Designing a minibinder against a DUF2141 protein

The target is a DUF2141 domain-containing protein from Pseudomonadota: MIRPALLSLALAAVALPGAARAQDPLDGSCAAGSGPKLYVNVTGLKDRSGRLKLELYPGNEEDFLKDDRTIKAEGKQMRRVWAPTPAAGAVSLCIRAPSAGQWALLFTHDRDGKNKFNFWQDGAGFPSNARLGRSRPKVRQALVNVPASGGQITVRAQYLKGLGGFAPLD

The starting binder has 85 residues: MTLKELLNSDLFSPYMKEFLLFQILFLKDEEKKAKESGKKINSEFHQEIHDEMYDHGSFFVPGDEEDKKEFEELMKEIKKILKSL

Structure prediction before any mutation:
């Protein structure tokens, strides 16, 4: 008496290990990644609307405020982080620099959340805390030294204040 | 064409027209200051005004390619108008 063998061929899918998700090379989040942390205390916000942004550029005039796609295409390093504006209390942001050294930092207050700078509404700030006025900022206004152990700075938000341009509200 | 006519036209986006409005107000204030101080309002004056408008917008205009292109076109029109004064 012959018994047919039950062949349930489970397709043995080759279980590949889950591929590590590619990280955005611009991602400056302190929650993951490597590189020294820079803490940025922000003072003088006009209101608590929208989002806050930090950007680190290479610490030289040629690369400061350069388009992020161009920086990436040239094999240079830039970092960006977004955070919701806290409803109340002290404002402290964190961004990872690619490495210790001198970087150029820009703070932005994106008050309408559209990720498009609106000079009527939005704020900006730099480590120097020098009044921006109407001028395009120079790299020396934005320079920050990021120690290997990490660092902390304070940036005072500036907004359009009449025809004289950007200044702290107080 | 005047800056006011440019502002009221449909040639540029609402965002660029907000920038243009600010620059019209800036020009009017600088002309007032020039008149009060006896400074000539001539082609050099308008060139300096144009350069300040461009410097302001070069930081504050959004960074995407379409906005940069529109900004450059707007500044070309502003330059033409200022030269015609």
């Amino acid at each position: 008496m012959i018994r047919p063998a039950l062949l349930s061929l489970a397709l043995a899918a080759v279980a590949l290990p889950g591929a590590a998700r590619a990280q955005d090379p611009l991602d400056g989040s302190c929650a993951a990644g490597s590189g020294p942390k820079l803490y940025v205390n922000v003072t003088g916000l006009k209101d608590r609307s929208g989002r806050l942004k930090l950007e680190l550029y290479p610490g030289n005039e040629e690369d400061f405020l350069k388009d992020d796609r161009t920086i990436k295409a040239e094999g240079k390093q830039m970092r960006r982080v977004w955070a919701p504006t806290p409803a109340a209390g002290a404002v402290s942001l964190c961004i990872r620099a690619p490495s210790a050294g001198q970087w150029a930092l820009l703070f932005t207050h994106d008050r309408d959340g559209k990720n498009k700078f609106n000079f009527w509404q939005d704020g900006a700030g730099f480590p120097s805390n020098a009044r921006l006025g109407r001028s395009r900022p120079k790299v020396r206004q934005a320079l920050v030294n990021v120690p290997a152990s990490g660092g902390q700075i304070t940036v005072r938000a500036q907004y359009l204040k009449g025809l004289g341009g950007f200044a702290p509200l107080d | 064409m005047t800056l006011k006519e440019l502002l009221n036209s449909d040639l540029f986006s609402p965002y660029m027209k907000e920038f243009l409005l600010f620059q019209i107000l800036f020009l009017k204030d600088e002309e007032k200051k020039a008149k009060e101080s006896g400074k000539k309002i001539n082609s050099e004056f308008h060139q300096e005004i144009h350069d300040e408008m461009y410097d302001h917008g070069s930081f504050f205009v959004p960074g995407d390619e379409e906005d940069k292109k529109e900004f450059e076109e707007l500044m070309k029109e502003i330059k033409k108008i200022l030269k015609s004064l």

The site consists largely of target loops, where the hydrophobic Phe117, Phe119, Trp120, Leu132 and Leu163 lie alongside the basic Lys116, Arg134 and Arg136. The binder meets it mainly through helix 2 (Glu18, Phe22, Gln23, Phe26) and helix 3 (Asp55, His56, Phe59, Phe60). All structures and binding outcomes here come from computation, not experiment. Each design is made from, and compared with, the best so far, called the incumbent.

1. H56D/F60S is predicted to bind far worse than the starting binder. In helix 3, His56 hydrogen-bonds to target Arg134, while Phe60 nestles among target Phe117, Phe119, Leu132 and Phe166. The edited binder cannot be placed reliably. A small polar serine probably suits that hydrophobic patch poorly, but either edit could be responsible.

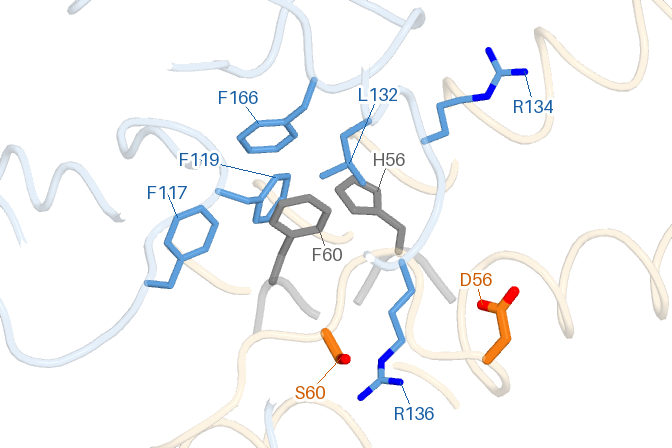
H56D/F60S near target Phe117, Phe119, Leu132 and Arg134, with old side chains gray, new ones orange and target residues blue. These views use one predicted model apiece and draw its polar contacts as dashes; the text counts only contacts that most of the models share.

2. E18D is predicted to be neutral. The shorter acid in helix 2 still rests against target Trp120, so glutamate's extra reach seems unnecessary. Binder His56 loses its hydrogen bond to target Arg134 at no evident cost, and the incumbent stays.

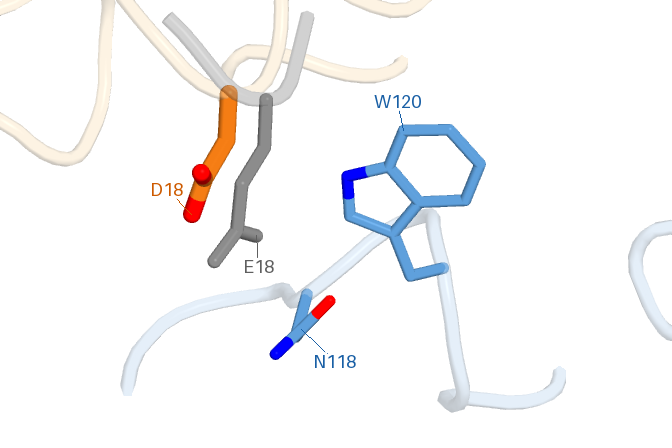
E18D beside target Asn118 and Trp120.

3. E18I comes out far behind in the prediction. Glu18 lies against target Trp120, whereas the isoleucine variant has no dependable binding arrangement. Since aspartate is tolerated, the position may need a polar or acidic group, or may accommodate a β-branched side chain badly.

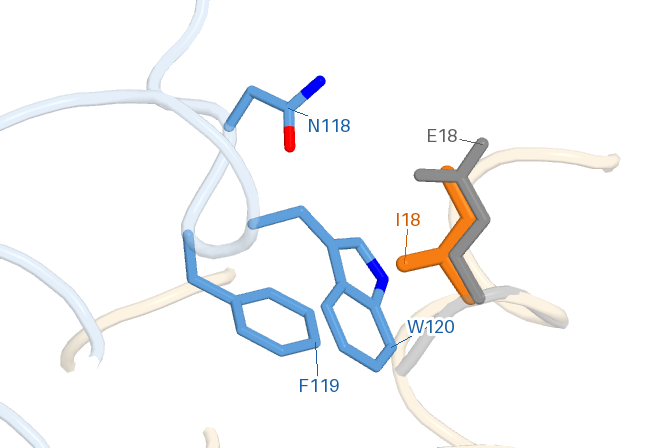
E18I laid onto the incumbent's pose, with target Asn118, Phe119 and Trp120.

4. F22Y outperforms the incumbent in silico and is carried forward. This helix 2 ring keeps its contacts with target Phe119, Trp120, Leu160 and Leu163, and adds hydrogen bonds to the backbone of target Gly162 and Leu163. The hydroxyl plausibly anchors the ring without sacrificing hydrophobic packing. Binder His56 also switches its hydrogen bond to the backbone of target Arg134.

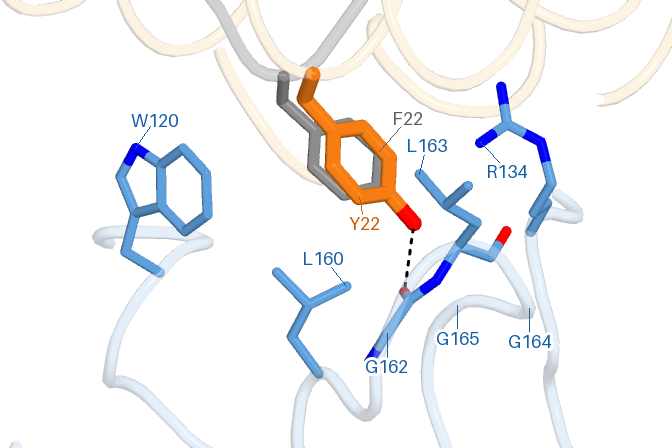
F22Y among target Trp120, Leu160, Gly162 and Leu163.

5. D64A/D67E comes out level in the prediction and is not retained. Binder Asp64, in a loop, and Asp67, in helix 4, both form salt bridges with target Lys116. Alanine gives up its contact while the new glutamate keeps the pairing, suggesting that one acid can suffice here.

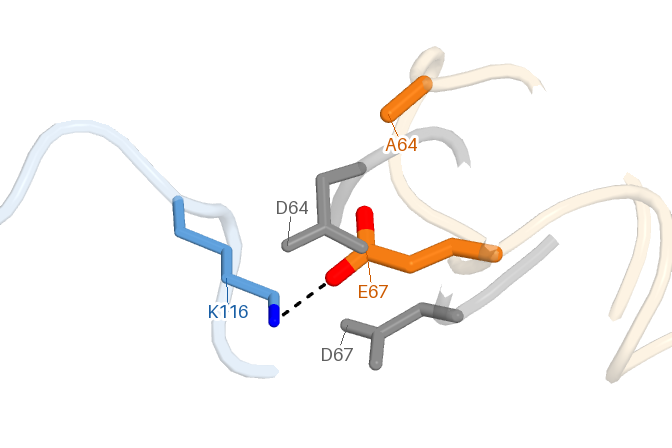
D64A/D67E with target Lys116.

6. P62Y is predicted to be beneficial. In the incumbent, this loop proline has no persistent target contact. Tyrosine reaches target Leu65, Leu106 and Phe117 and hydrogen-bonds to target Glu55, so the gain probably comes from covering more hydrophobic surface while satisfying the hydroxyl. Nearby, binder Phe59 trades target Leu65 for Phe117 and Phe166. The edit joins F22Y in the incumbent.

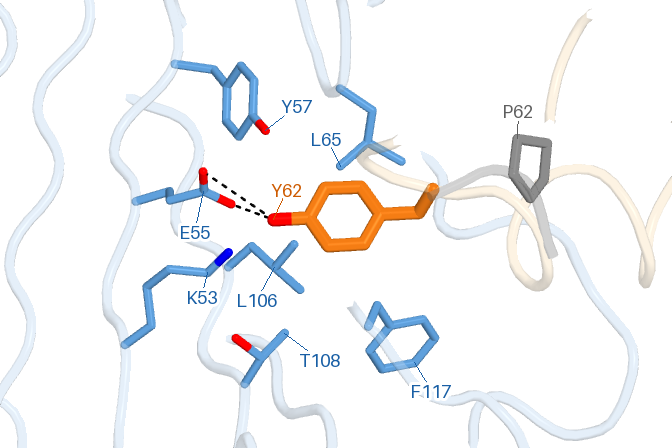
P62Y with target Glu55, Leu65, Leu106 and Phe117, the old binder laid onto the new pose.

7. F59H underperforms severely in silico. From helix 3, Phe59 contacts target Phe117, Ala124, Leu132, Pro137 and Phe166. Histidine instead lies against target Arg136 and hydrogen-bonds to it, and the binder docks differently. The more polar ring appears unable to hold the nonpolar pocket.

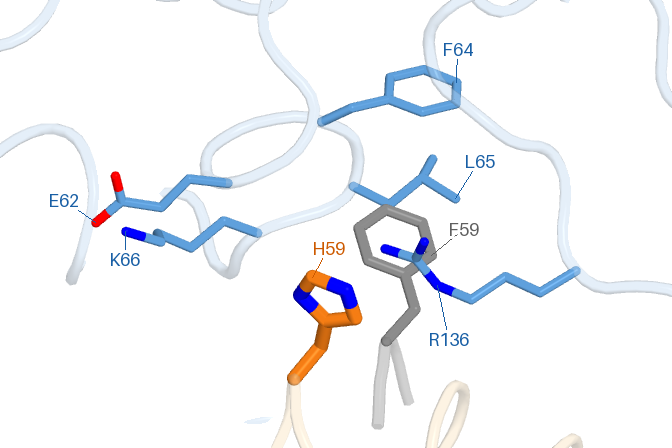
F59H with target Phe64, Leu65 and Arg136, the old binder laid onto the new pose.

8. E65K leaves predicted binding about the same and is not kept. Binder Glu65, in helix 4, sits close to the like charge of target Asp67. Lysine preserves the contact and removes the apparent repulsion, which therefore seems to cost little.

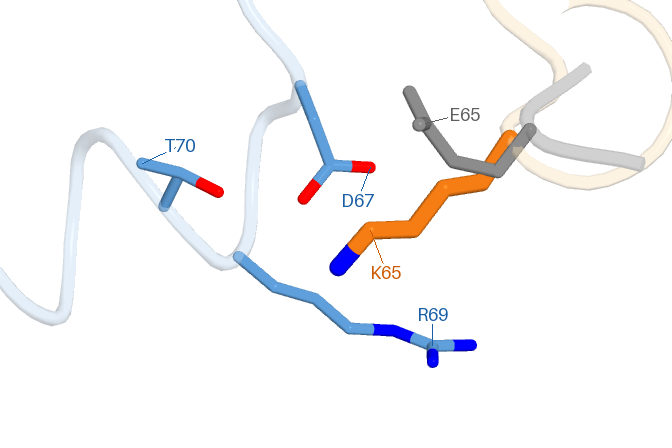
E65K near target Asp67, Arg69 and Thr70.

9. L21K/F26W comes out ahead in the prediction, and both helix 2 edits enter the incumbent. Position 21 makes no lasting target contact before or after. Trp26 keeps phenylalanine's contact with target Arg134 and also reaches target Leu163. Elsewhere, binder Tyr22 and Glu52 gain contacts with that arginine, and binder Asp55 forms a salt bridge with target Arg136. A broad indole suits both arginine and leucine, making it a plausible cause, although neither edit is tested alone.

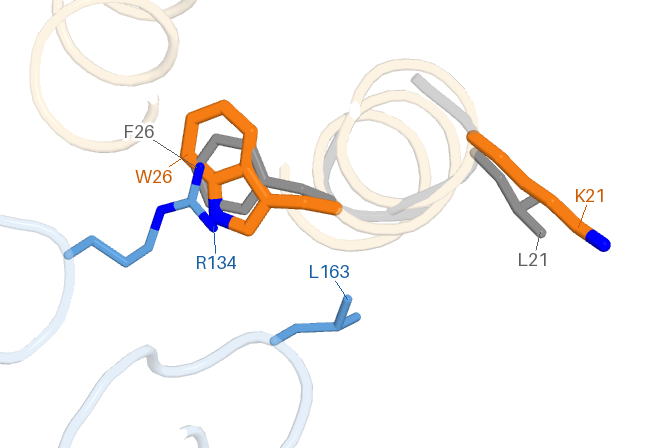
L21K/F26W with target Arg134 and Leu163.

10. Y15F/W26E is predicted to be strongly deleterious. In helix 2, Tyr15 only grazes the target, whereas Phe15 settles against target Lys116 and Phe119. Glu26 forms a salt bridge with target Arg134 but lacks tryptophan's contact with target Leu163, and binder Tyr22 and Gln23 lose their hydrogen bonds to the arginine. Charge pairing seems not to compensate, though the two edits cannot be separated here.

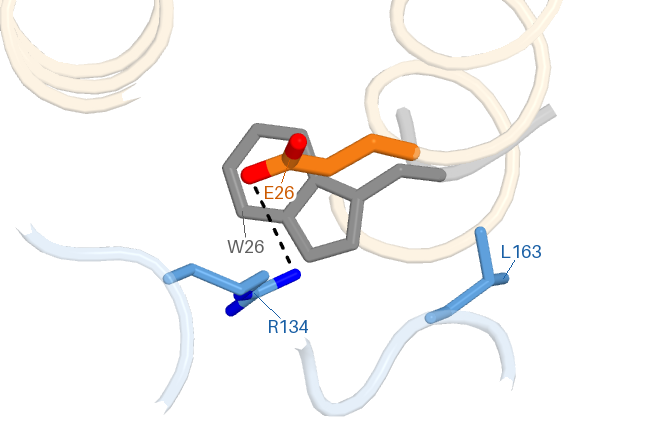
W26E with target Arg134 and Leu163.

11. E65I is predicted to bind worse. Like glutamate, isoleucine touches target Asp67, but binder Tyr22 and Glu52 lose contacts with target Arg134, and binder Asp55 loses its salt bridge to target Arg136, despite gains elsewhere. Given that lysine is tolerated, this position may prefer a flexible, helix-friendly polar residue of either charge.

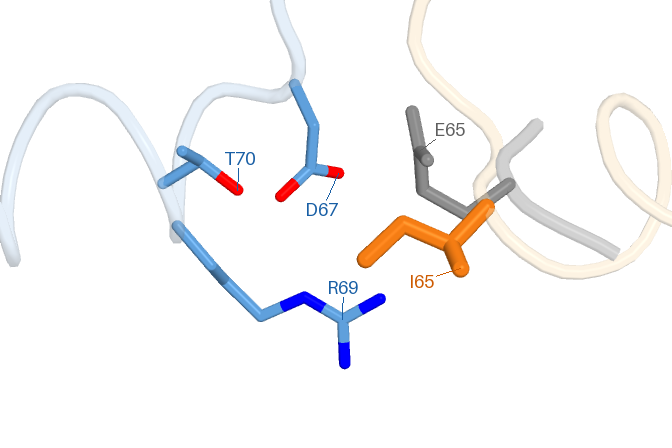
E65I near target Asp67, Arg69 and Thr70.

12. W26Y/Y62K falls far behind the incumbent in the prediction. Tyr26 retains target Arg134 but no longer reaches target Leu163. Lys62 gives up tyrosine's hydrophobic contacts and its hydrogen bond to target Glu55, ending up near the like charge of target Lys66 as the binder shifts. Lost packing and repulsion may both contribute, and the share of each edit is unresolved.

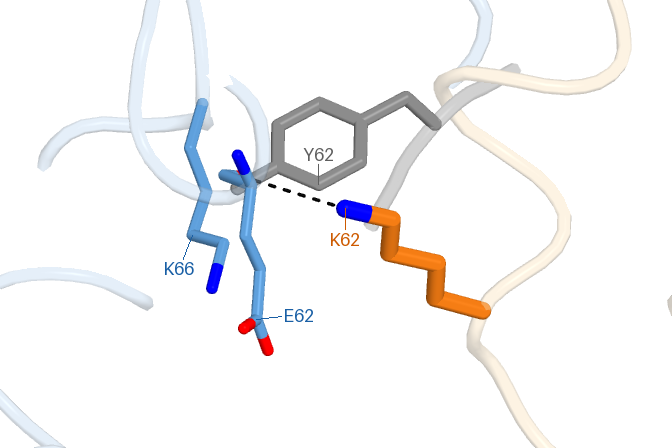
Y62K with target Glu62 and Lys66, the old binder laid onto the new pose.

13. W26E, on its own, underperforms by a wide margin in silico. Without the indole spanning target Arg134 and Leu163, no trustworthy placement of the binder emerges. This edit is thus enough for a loss like that of design 10, and the position appears to need aromatic surface more than an opposite charge.

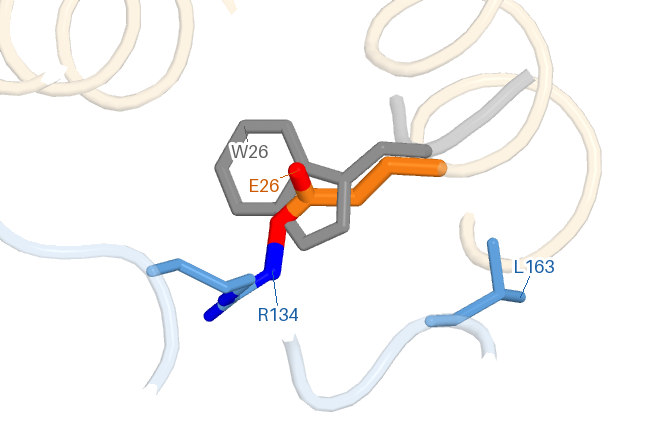
W26E beside target Arg134 and Leu163.

14. D64P is predicted to bind much worse. Binder Asp64 forms a salt bridge with target Lys116, whereas proline merely brushes target Asp67 and Arg69. Alanine also removes that bridge in design 5, alongside D67E, without penalty. Proline's rigid backbone may therefore be the problem, perhaps by straining the binder loop that now carries Tyr62.

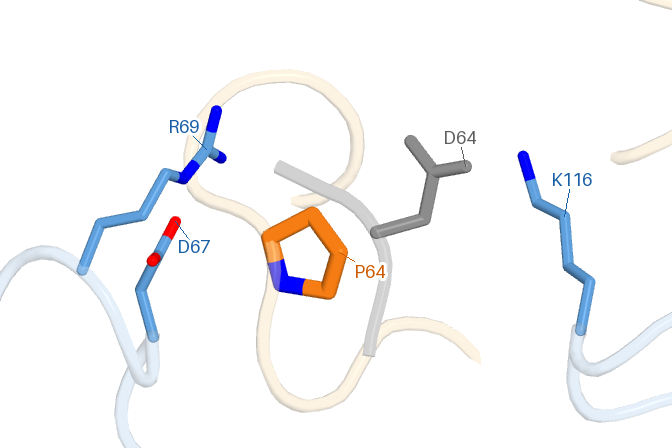
D64P with target Asp67, Arg69 and Lys116.

15. D29E is neutral in the prediction, and the incumbent stands. Either acid in helix 2 makes only glancing contact with target Leu163, consistent with a peripheral position. Binder Tyr22 loses its hydrogen bond to target Arg134, and binder Asp55 its salt bridge to target Arg136, so neither interaction seems essential.

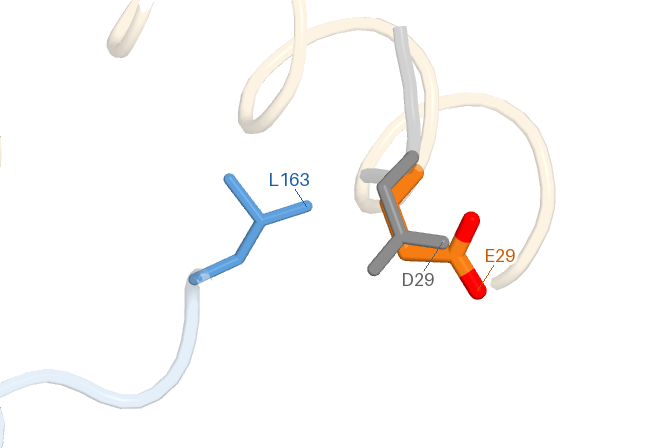
D29E beside target Leu163.

The best design overall is design 9, which carries L21K/F22Y/F26W/P62Y and is predicted to bind far better than the start, with a confidently modelled interface: MTLKELLNSDLFSPYMKEFLKYQILWLKDEEKKAKESGKKINSEFHQEIHDEMYDHGSFFVYGDEEDKKEFEELMKEIKKILKSL

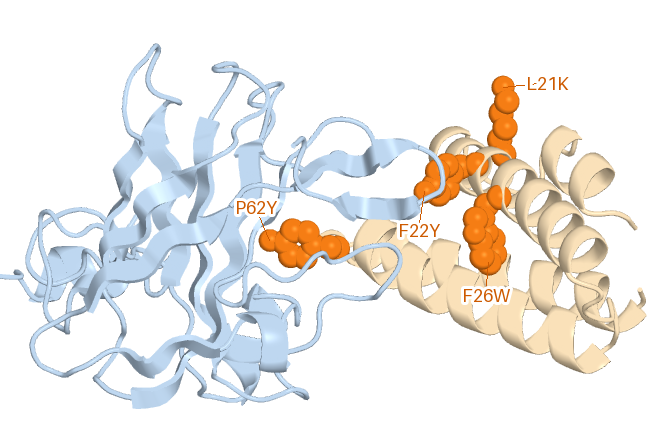
The whole final complex, with the target pale blue, the binder pale orange and the side chains that differ from the start as orange spheres.

Against this target, the predictions favor an interface carried by aromatic side chains. On helix 2, they favor tyrosine at 22, which packs against target Trp120, Leu160 and Leu163 while bonding to the backbone of target Gly162, and tryptophan at 26, which spans target Arg134 and Leu163. On helix 3, they favor phenylalanine at 59 and probably 60 for the hydrophobic patch, followed by tyrosine at loop position 62 to reach target Glu55 and its nonpolar neighbors. Around this core, the favored binder keeps an acid at 18, a charged residue of either sign at 65, and acids facing target Lys116, Arg134 and Arg136.

The predictions disfavor glutamate at binder position 26, histidine at 59, isoleucine at 18 or 65, and proline at 64. Aspartate at 56, serine at 60 and lysine at 62 are also suspect, though seen only in paired edits. In general, they favor polar contacts added to aromatic packing over polar contacts that replace it.